Interviewer: The target is a DUF3144 domain-containing protein from Pseudomonas, possibly just one domain of it: MQTTDTALNSNTANAAALSQRLEAINEHVKASSASPAFKDATLKAGLAYAIFLTELEEGGTAHSEEQIQHLLERTEQHCHLYETEFTNLVKGSSEDE

The starting binder is this nanobody: DVQLVESGGGLVQAGGSLGLSCAASGTDLSYADVGWYRQAPGKQREMVATSFFFGGTIYADSAKGRFTISRDNAKNTVYLQMNSLKPEDTAVYYCNYLDPAGPSGDFDYWGQGTQVTVSS

A model of the two together, with the target as the first chain:
């Protein structure tokens, strides 16, 4: 591929990978024993990220490149933190309740 | 109508401390991922600290060990405590709020910024 699509291709590839991670997280949260408040908040955040990723993958986002990088970073941080801290996050919301 | 107002900036000598606040209105901070960013003259805006609603935090390497992000959901306010300040910390500091319930698809909100100046 030519150099002109490297950044755009990278954003779209990142978006597709994050979409898969986010979808798995959302399903896992729904099935978990976490409190209703934790589930509600986590799924709302996931929905916002999912809408952004879908727009980016479709190539029709209104976001600037700076906003795209910011939102991709925040989405990745959300996925990473959940994936590495899930047990602690769920315990904190539901233990001995 | 979401508004974020930063405060607490000012002039401080190197080695000093400052506490920043970001008060939110028109939204519920309890369910938001919030962050502090800074932009020095002629530089790109950079993340300093992020607090996730589900309890995690992330710090930039430049802030780790010196800065602490916290939130008071009852006051709808996020804080950044900055200790051991250096001249390199001189910047405009912004809070950033991701509100997934944004009514028009806008969910990425920024404050106007507060100036922090650290003199040597």
């Amino acid at each position: 591929m030519q150099t002109t699509d490297t950044a755009l291709n990278s954003n779209t590839a990142n978006a597709a990978a994050l979409s898969q991670r986010l979808e798995a997280i959302n399903e896992h949260v729904k099935a978990s024993s976490a409190s209703p408040a934790f589930k509600d908040a986590t799924l709302k955040a996931g929905l916002a990220y999912a809408i952004f990723l879908t727009e980016l993958e479709e190539g029709g986002t209104a976001h600037s490149e700076e906003q795209i990088q910011h939102l991709l970073e925040r989405t990745e941080q959300h996925c990473h933190l959940y994936e590495t801290e899930f047990t602690n996050l769920v315990k904190g919301s539901s233990e001995d309740e | 109508d979401v508004q974020l107002v930063e405060s607490g900036g000012g002039l401080v000598q190197a080695g000093g401390s400052l506490g920043l606040s970001c008060a939110a209105s028109g939204t519920d901070l309890s369910y938001a991922d919030v962050g502090w960013y800074r932009q020095a003259p002629g530089k790109q805006r950079e993340m300093v600290a992020t607090s996730f609603f589900f309890g995690g935090t992330i710090y930039a390497d430049s802030a780790k060990g010196r800065f602490t992000i916290s939130r008071d959901n009852a006051k709808n306010t996020v804080y950044l405590q900055m200790n051991s300040l250096k001249p390199e910390d001189t910047a405009v500091y912004y809070c950033n709020y991701l509100d997934p319930a944004g009514p028009s698809g806008d969910f990425d909100y920024w404050g106007q910024g507060t100036q922090v100046t650290v003199s040597s």

Where do they meet?

Designer: On the target's helices, where Ala41, Ala45, Leu71 and Leu81 offer nonpolar surface and Tyr49, His70, Arg74 and Gln77 offer hydrogen bonds. Numbering is sequential along each chain, not by an antibody scheme. All structures and outcomes here are computed, not measured.

Interviewer: What happens with Phe54→Ile in the binder's CDR2 loop and Pro100→Val in CDR3?

Designer: Predicted binding is greatly improved, making this the running best. Ile54 keeps target His78 and Leu81, trading Phe38 for Ala41 and Thr42, while binder Phe53 leaves Thr42. Val100 keeps target Ala45 and Ala48 but loses Lys44. Compact branched side chains may suit these small helix residues, though neither mutation can be credited alone.

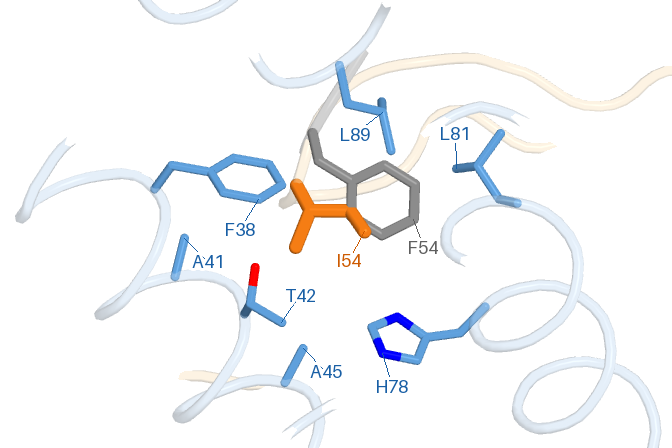
Phe54→Ile, with the old side chain gray, the new one orange, and target residues including Ala41, His78 and Leu81 blue. Only one of the repeated predictions is pictured each time, with dashes for its possible hydrogen bonds; the text follows the consensus of the predictions, so the two can differ.

Interviewer: And Ile54→Leu with Asp108→Glu in CDR3?

Designer: That variant comes out far behind in the prediction. Ile54 lay against target Ala41, Thr42, His78 and Leu81, and Asp108 against Leu71. Despite the conservative chemistry, the model now finds no reliable placement, so contacts cannot explain the loss.

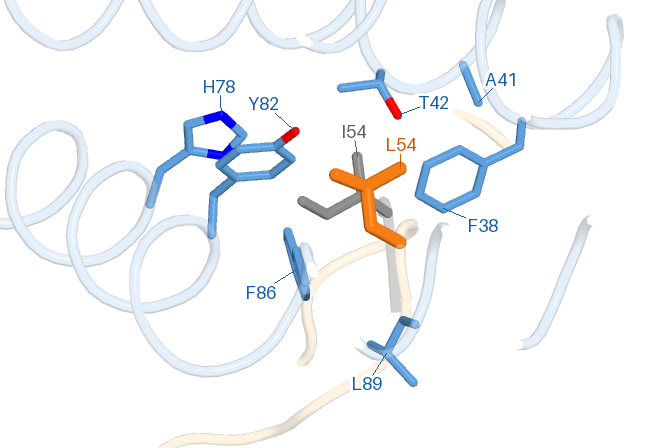
Ile54→Leu among target Ala41, Thr42 and His78.

Interviewer: What about Thr57→Asn in CDR2 with Leu98→Phe in CDR3?

Designer: It is far inferior by the score. Position 57 loses a marginal touch on target Leu81. Phe98 keeps target Tyr49 and Leu71 but exchanges Arg74 for Ala48. Some contacts form elsewhere, yet binder Ile54 loses target Thr42, His78 and Leu81, suggesting a shifted interface.

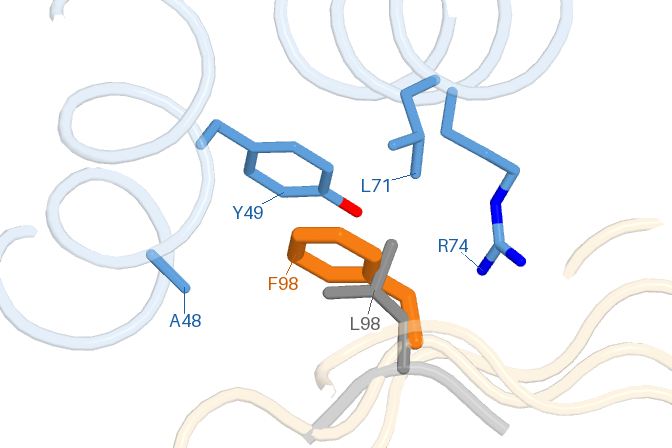
Leu98→Phe beside target Ala48, Tyr49, Leu71 and Arg74.

Interviewer: How do Phe53→Tyr and Ile58→Leu fare, both in CDR2?

Designer: They come out ahead in the prediction and join the running best. Tyr53 still rests on target Ala41, while Leu58 keeps Gln77 and swaps Leu81 for His80. Binder Tyr37 and Thr50 gain hydrogen bonds to target Gln77, and Tyr37 also meets Arg74. Satisfying that glutamine's amide may be what helps.

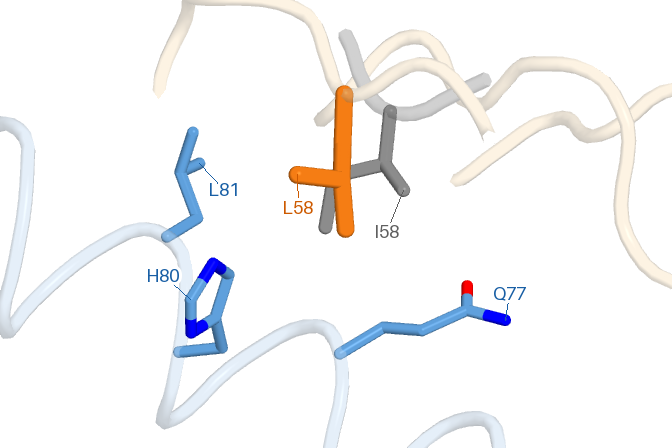
Ile58→Leu beside target Gln77, His80 and Leu81.

Interviewer: In CDR1, Asp33→Tyr with Gly35→Asp?

Designer: Predicted binding is sharply reduced. Asp33 hydrogen-bonded to target Tyr49 and made a backbone hydrogen bond with Arg74, which Gly35 grazed. The variant has no dependable pose; perhaps the larger side chains crowd this polar patch.

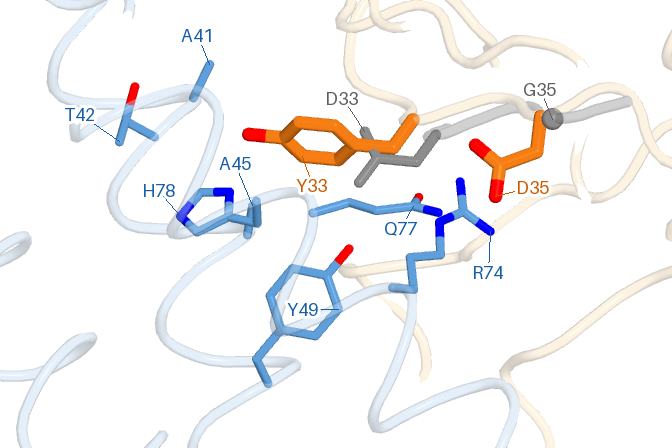
Asp33→Tyr and Gly35→Asp near target Tyr49, Arg74 and Gln77.

Interviewer: Suppose Ile54→Phe comes with Pro103→Arg in CDR3?

Designer: It is less likely to bind, by the model. Phe54 retains isoleucine's partners and adds target Phe38, His78, Tyr82 and Phe86, while Arg103 loses proline's contact with target Ala48. Wider contact is no guarantee of improvement, though losing proline's rigidity could also be the cost.

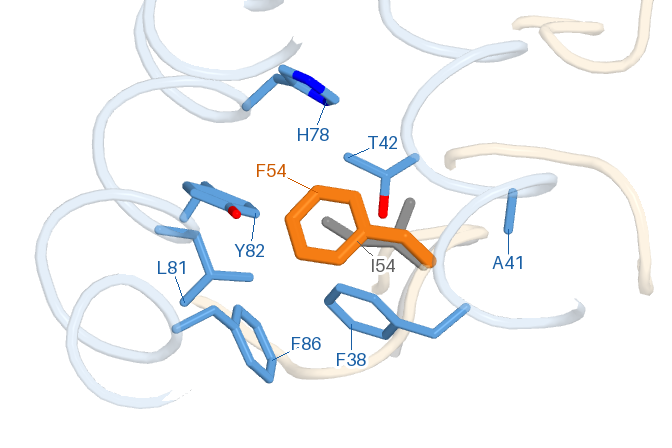
Ile54→Phe among target Phe38, His78, Tyr82 and Phe86.

Interviewer: What does Phe107→Arg in CDR3 do alone?

Designer: It is superior by the score and becomes the running best. Phe107 leaned on target Leu71, whereas Arg107 only brushes Ala48, and binder Tyr37 loses target Arg74. The contacts don't explain the gain. Possibly a charged side chain suits a partly exposed position.

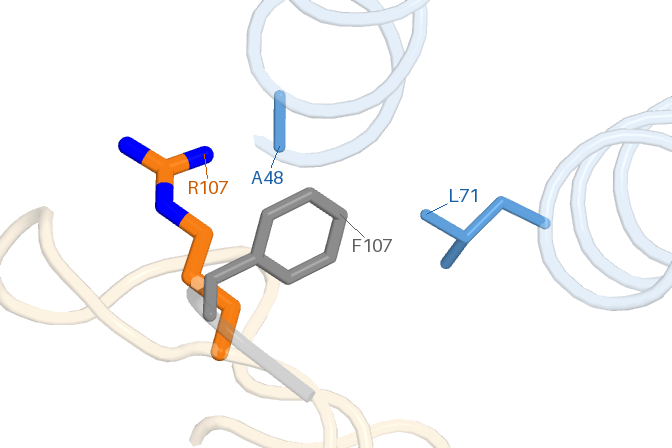
Phe107→Arg near target Ala48 and Leu71.

Interviewer: And Val34→Arg in CDR1 with Phe52→Met in CDR2?

Designer: The pair falls far behind in the prediction. Position 34 still just skims target Arg74, and Met52 keeps Gln77, His78 and Leu81. However, binder Tyr37 moves its hydrogen bond from target Gln77 to His70, Thr50 loses its bond to Gln77, and Leu58 leaves His80. Either mutation might disturb the binder's seating.

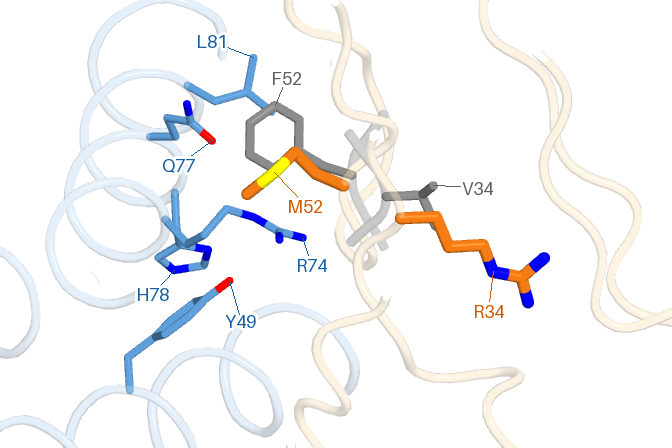
Phe52→Met and Val34→Arg with target Arg74, Gln77, His78 and Leu81.

Interviewer: What of Ile54→Ser and Gly56→Ile in CDR2?

Designer: Predicted binding drops steeply, with no trustworthy placement. Ile54 covered target Ala41, His78 and Leu81, and Gly56 grazed Leu81 and Leu89. Serine may leave nonpolar surface uncovered, or the loop may need glycine's flexibility.

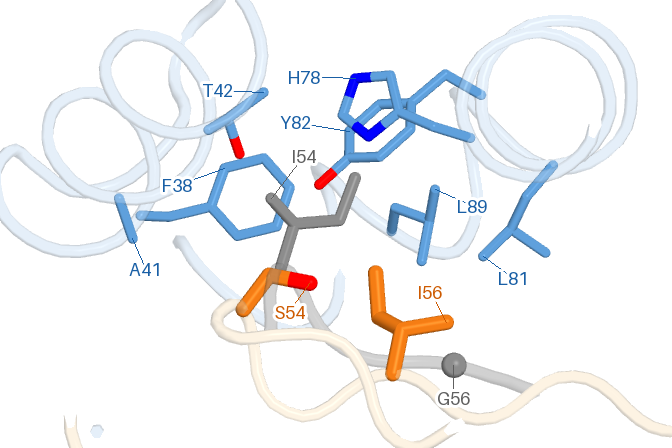
Ile54→Ser and Gly56→Ile near target Ala41, His78, Leu81 and Leu89.

Interviewer: Leu58→Phe by itself?

Designer: By the model, that is much less likely to bind. Leu58 fitted against target Gln77, His80 and Leu81, and the variant cannot be placed with confidence. This mutation alone is responsible, perhaps because a rigid ring is too bulky there.

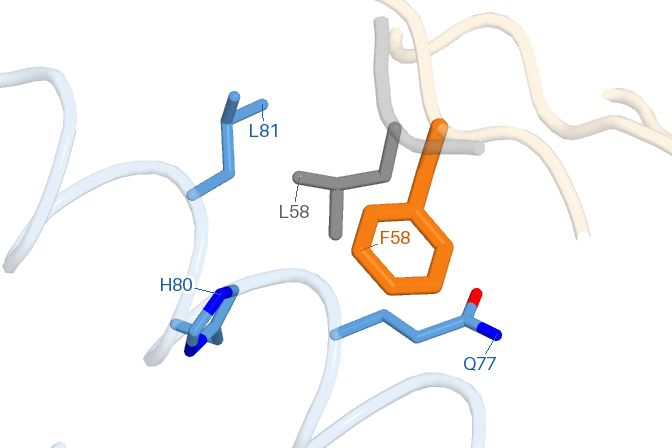
Leu58→Phe beside target Gln77, His80 and Leu81.

Interviewer: How about Asp33→Ile with Asp108→Glu?

Designer: It is far inferior by the score, and its pose is uncertain. Isoleucine cannot reproduce Asp33's side-chain hydrogen bond to target Tyr49, a plausible cost. But glutamate also lengthens the side chain that met target Leu71, so the blame stays unresolved.

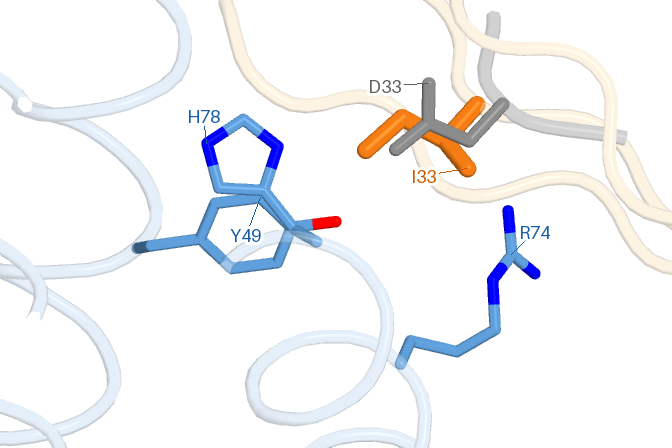
Asp33→Ile near target Tyr49, Arg74 and His78.

Interviewer: And Leu58→Met with Asn96→Arg in CDR3?

Designer: Predicted binding is greatly reduced, with no convincing arrangement. Asn96 hydrogen-bonded to target His70 and Arg74, so a long, positive arginine may crowd them or repel Arg74. Flexible methionine may also fit less snugly than leucine against target His80 and Leu81.

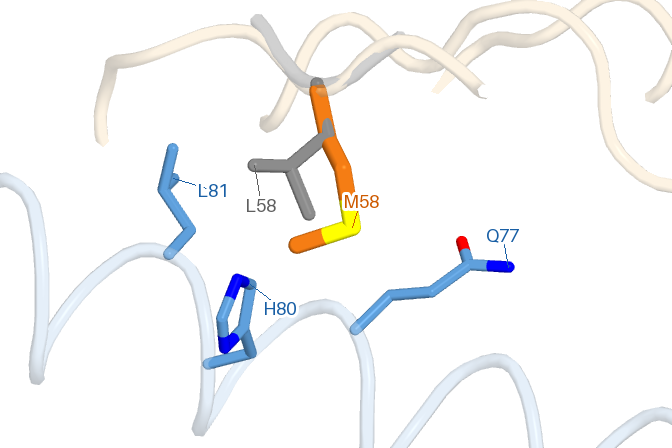
Leu58→Met, laid onto the earlier design's pose, beside target Gln77, His80 and Leu81.

Interviewer: What follows from Leu58→Ile with Asp106→Pro in CDR3?

Designer: The variant comes out behind in the prediction. Asp106 had no lasting partner, whereas Pro106 reaches the target's Ala48, Phe52 and Leu71. Yet Ile58 keeps only target Gln77, and binder Tyr37 loses its hydrogen bond there. Those losses may outweigh the new packing.

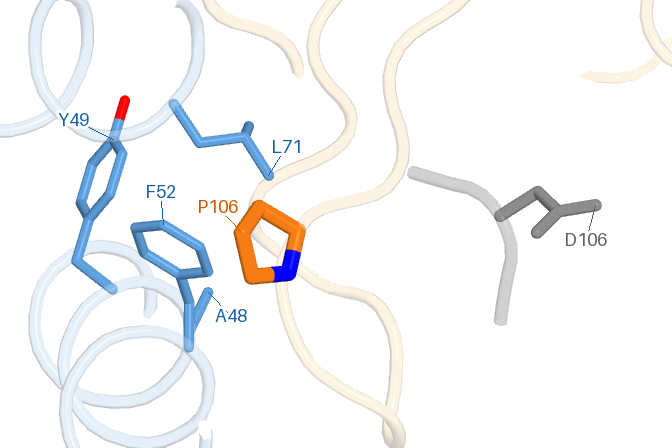
Asp106→Pro near target Ala48, Phe52 and Leu71, with the old binder laid onto the new pose.

Interviewer: Ile54→Trp together with Leu58→Tyr?

Designer: By the score, far inferior. Trp54 adds target Phe38, Thr42 and Tyr82, plus a hydrogen bond to His78. Tyr58 loses target His80 and Leu81, and binder Tyr37 again loses its bond to Gln77. The fit around Gln77 may matter more than extra aromatic contact.

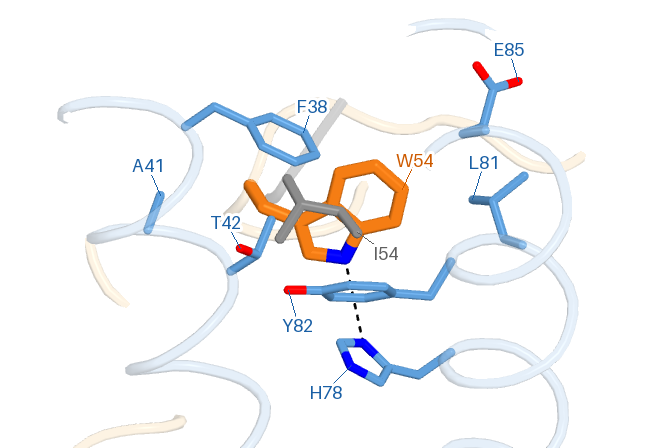
Ile54→Trp among target Phe38, Thr42, His78 and Tyr82.

Interviewer: What about Ile54→Leu with Asn96→His?

Designer: The model makes binding much less likely and settles on no reliable pose. Leucine moves the branch point that faced target Ala41, His78 and Leu81, and histidine may miss asparagine's hydrogen bonds to target His70 and Arg74. Either could matter.

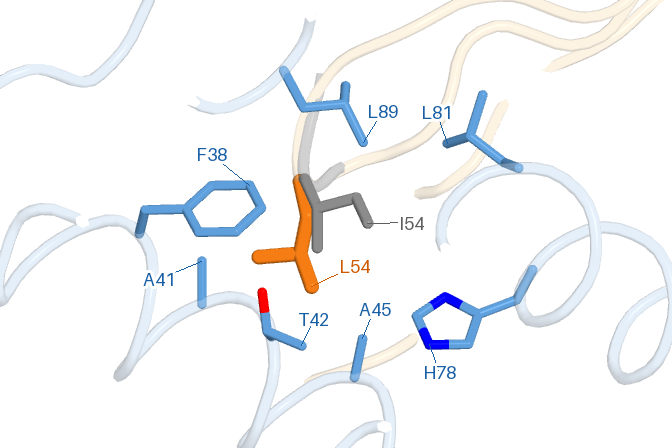
Ile54→Leu, laid onto the earlier design's pose, among target Ala41, His78 and Leu81.

Interviewer: And Leu58→Ile with Val100→Pro?

Designer: Restoring these starting residues puts the variant far behind in the prediction. Leu58 met target Gln77, His80 and Leu81, and Val100 met Ala45 and Tyr49; now the placement is uncertain. At least one of those earlier mutations seems to matter here.

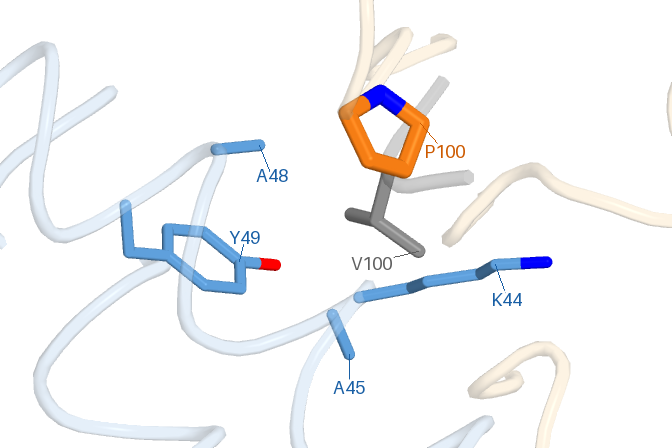
Val100→Pro beside target Lys44, Ala45, Ala48 and Tyr49.

Interviewer: How do Tyr53→Gly and Gly55→Ser fare in CDR2?

Designer: Predicted binding is much reduced, without a credible pose. Tyr53 rested on target Ala41, and Gly55 lightly touched Leu81 and Leu89. Removing the ring and relocating a glycine may reshape the loop.

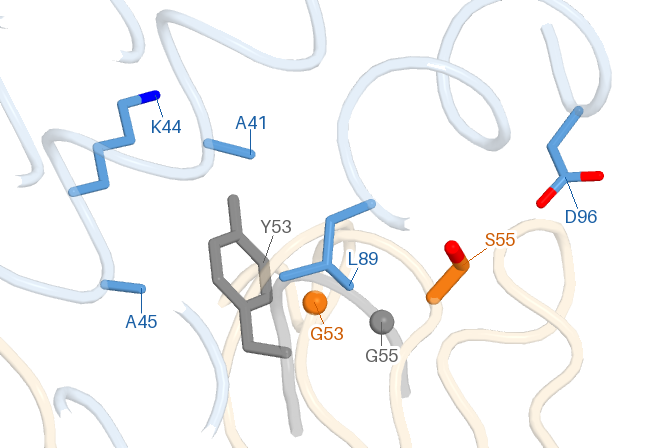
Tyr53→Gly and Gly55→Ser near target Ala41, Ala45 and Leu89.

Interviewer: Which design is best overall?

Designer: The one carrying Phe53→Tyr, Phe54→Ile, Ile58→Leu, Pro100→Val and Phe107→Arg. It is far ahead of the start in the prediction, with a confidently modelled interface: DVQLVESGGGLVQAGGSLGLSCAASGTDLSYADVGWYRQAPGKQREMVATSFYIGGTLYADSAKGRFTISRDNAKNTVYLQMNSLKPEDTAVYYCNYLDVAGPSGDRDYWGQGTQVTVSS

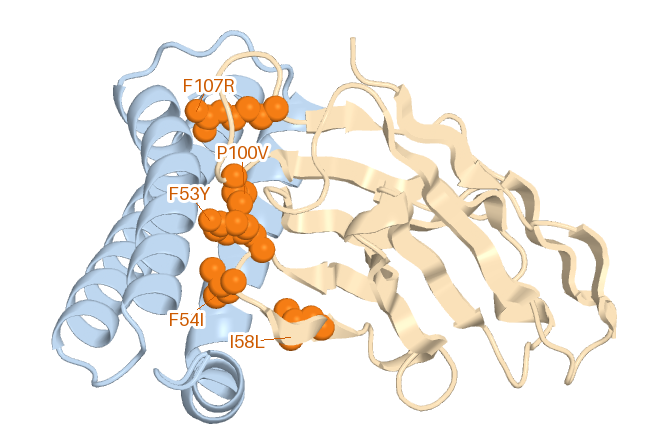
The final complex, with the target pale blue, the binder pale orange and side chains that differ from the start as orange spheres.

Interviewer: So what does this target want from a binder?

Designer: The predictions favor medium-sized aliphatic side chains against its helices: Ile54 on target Ala41, His78 and Leu81; Leu58 on Gln77, His80 and Leu81; Leu98 on Tyr49, Leu71 and Arg74; and Val100 on Ala45 and Tyr49. Binder Phe52 and Tyr53 supply aromatic packing, while position 107 does better with arginine than phenylalanine.

They also favor keeping the polar network: binder Asp33 to target Tyr49 and Arg74, binder Asn96 to His70 and Arg74, and binder Tyr37 and Thr50 to Gln77. Framework Arg45 adds a salt bridge to target Glu66.

They disfavor phenylalanine at 58. Less certainly, since those mutations came in pairs, they disfavor bulkier residues at 33 and 96, replacing Ile54 or the CDR2 glycines, and gaining contacts at the expense of the hydrogen bonds to target Gln77.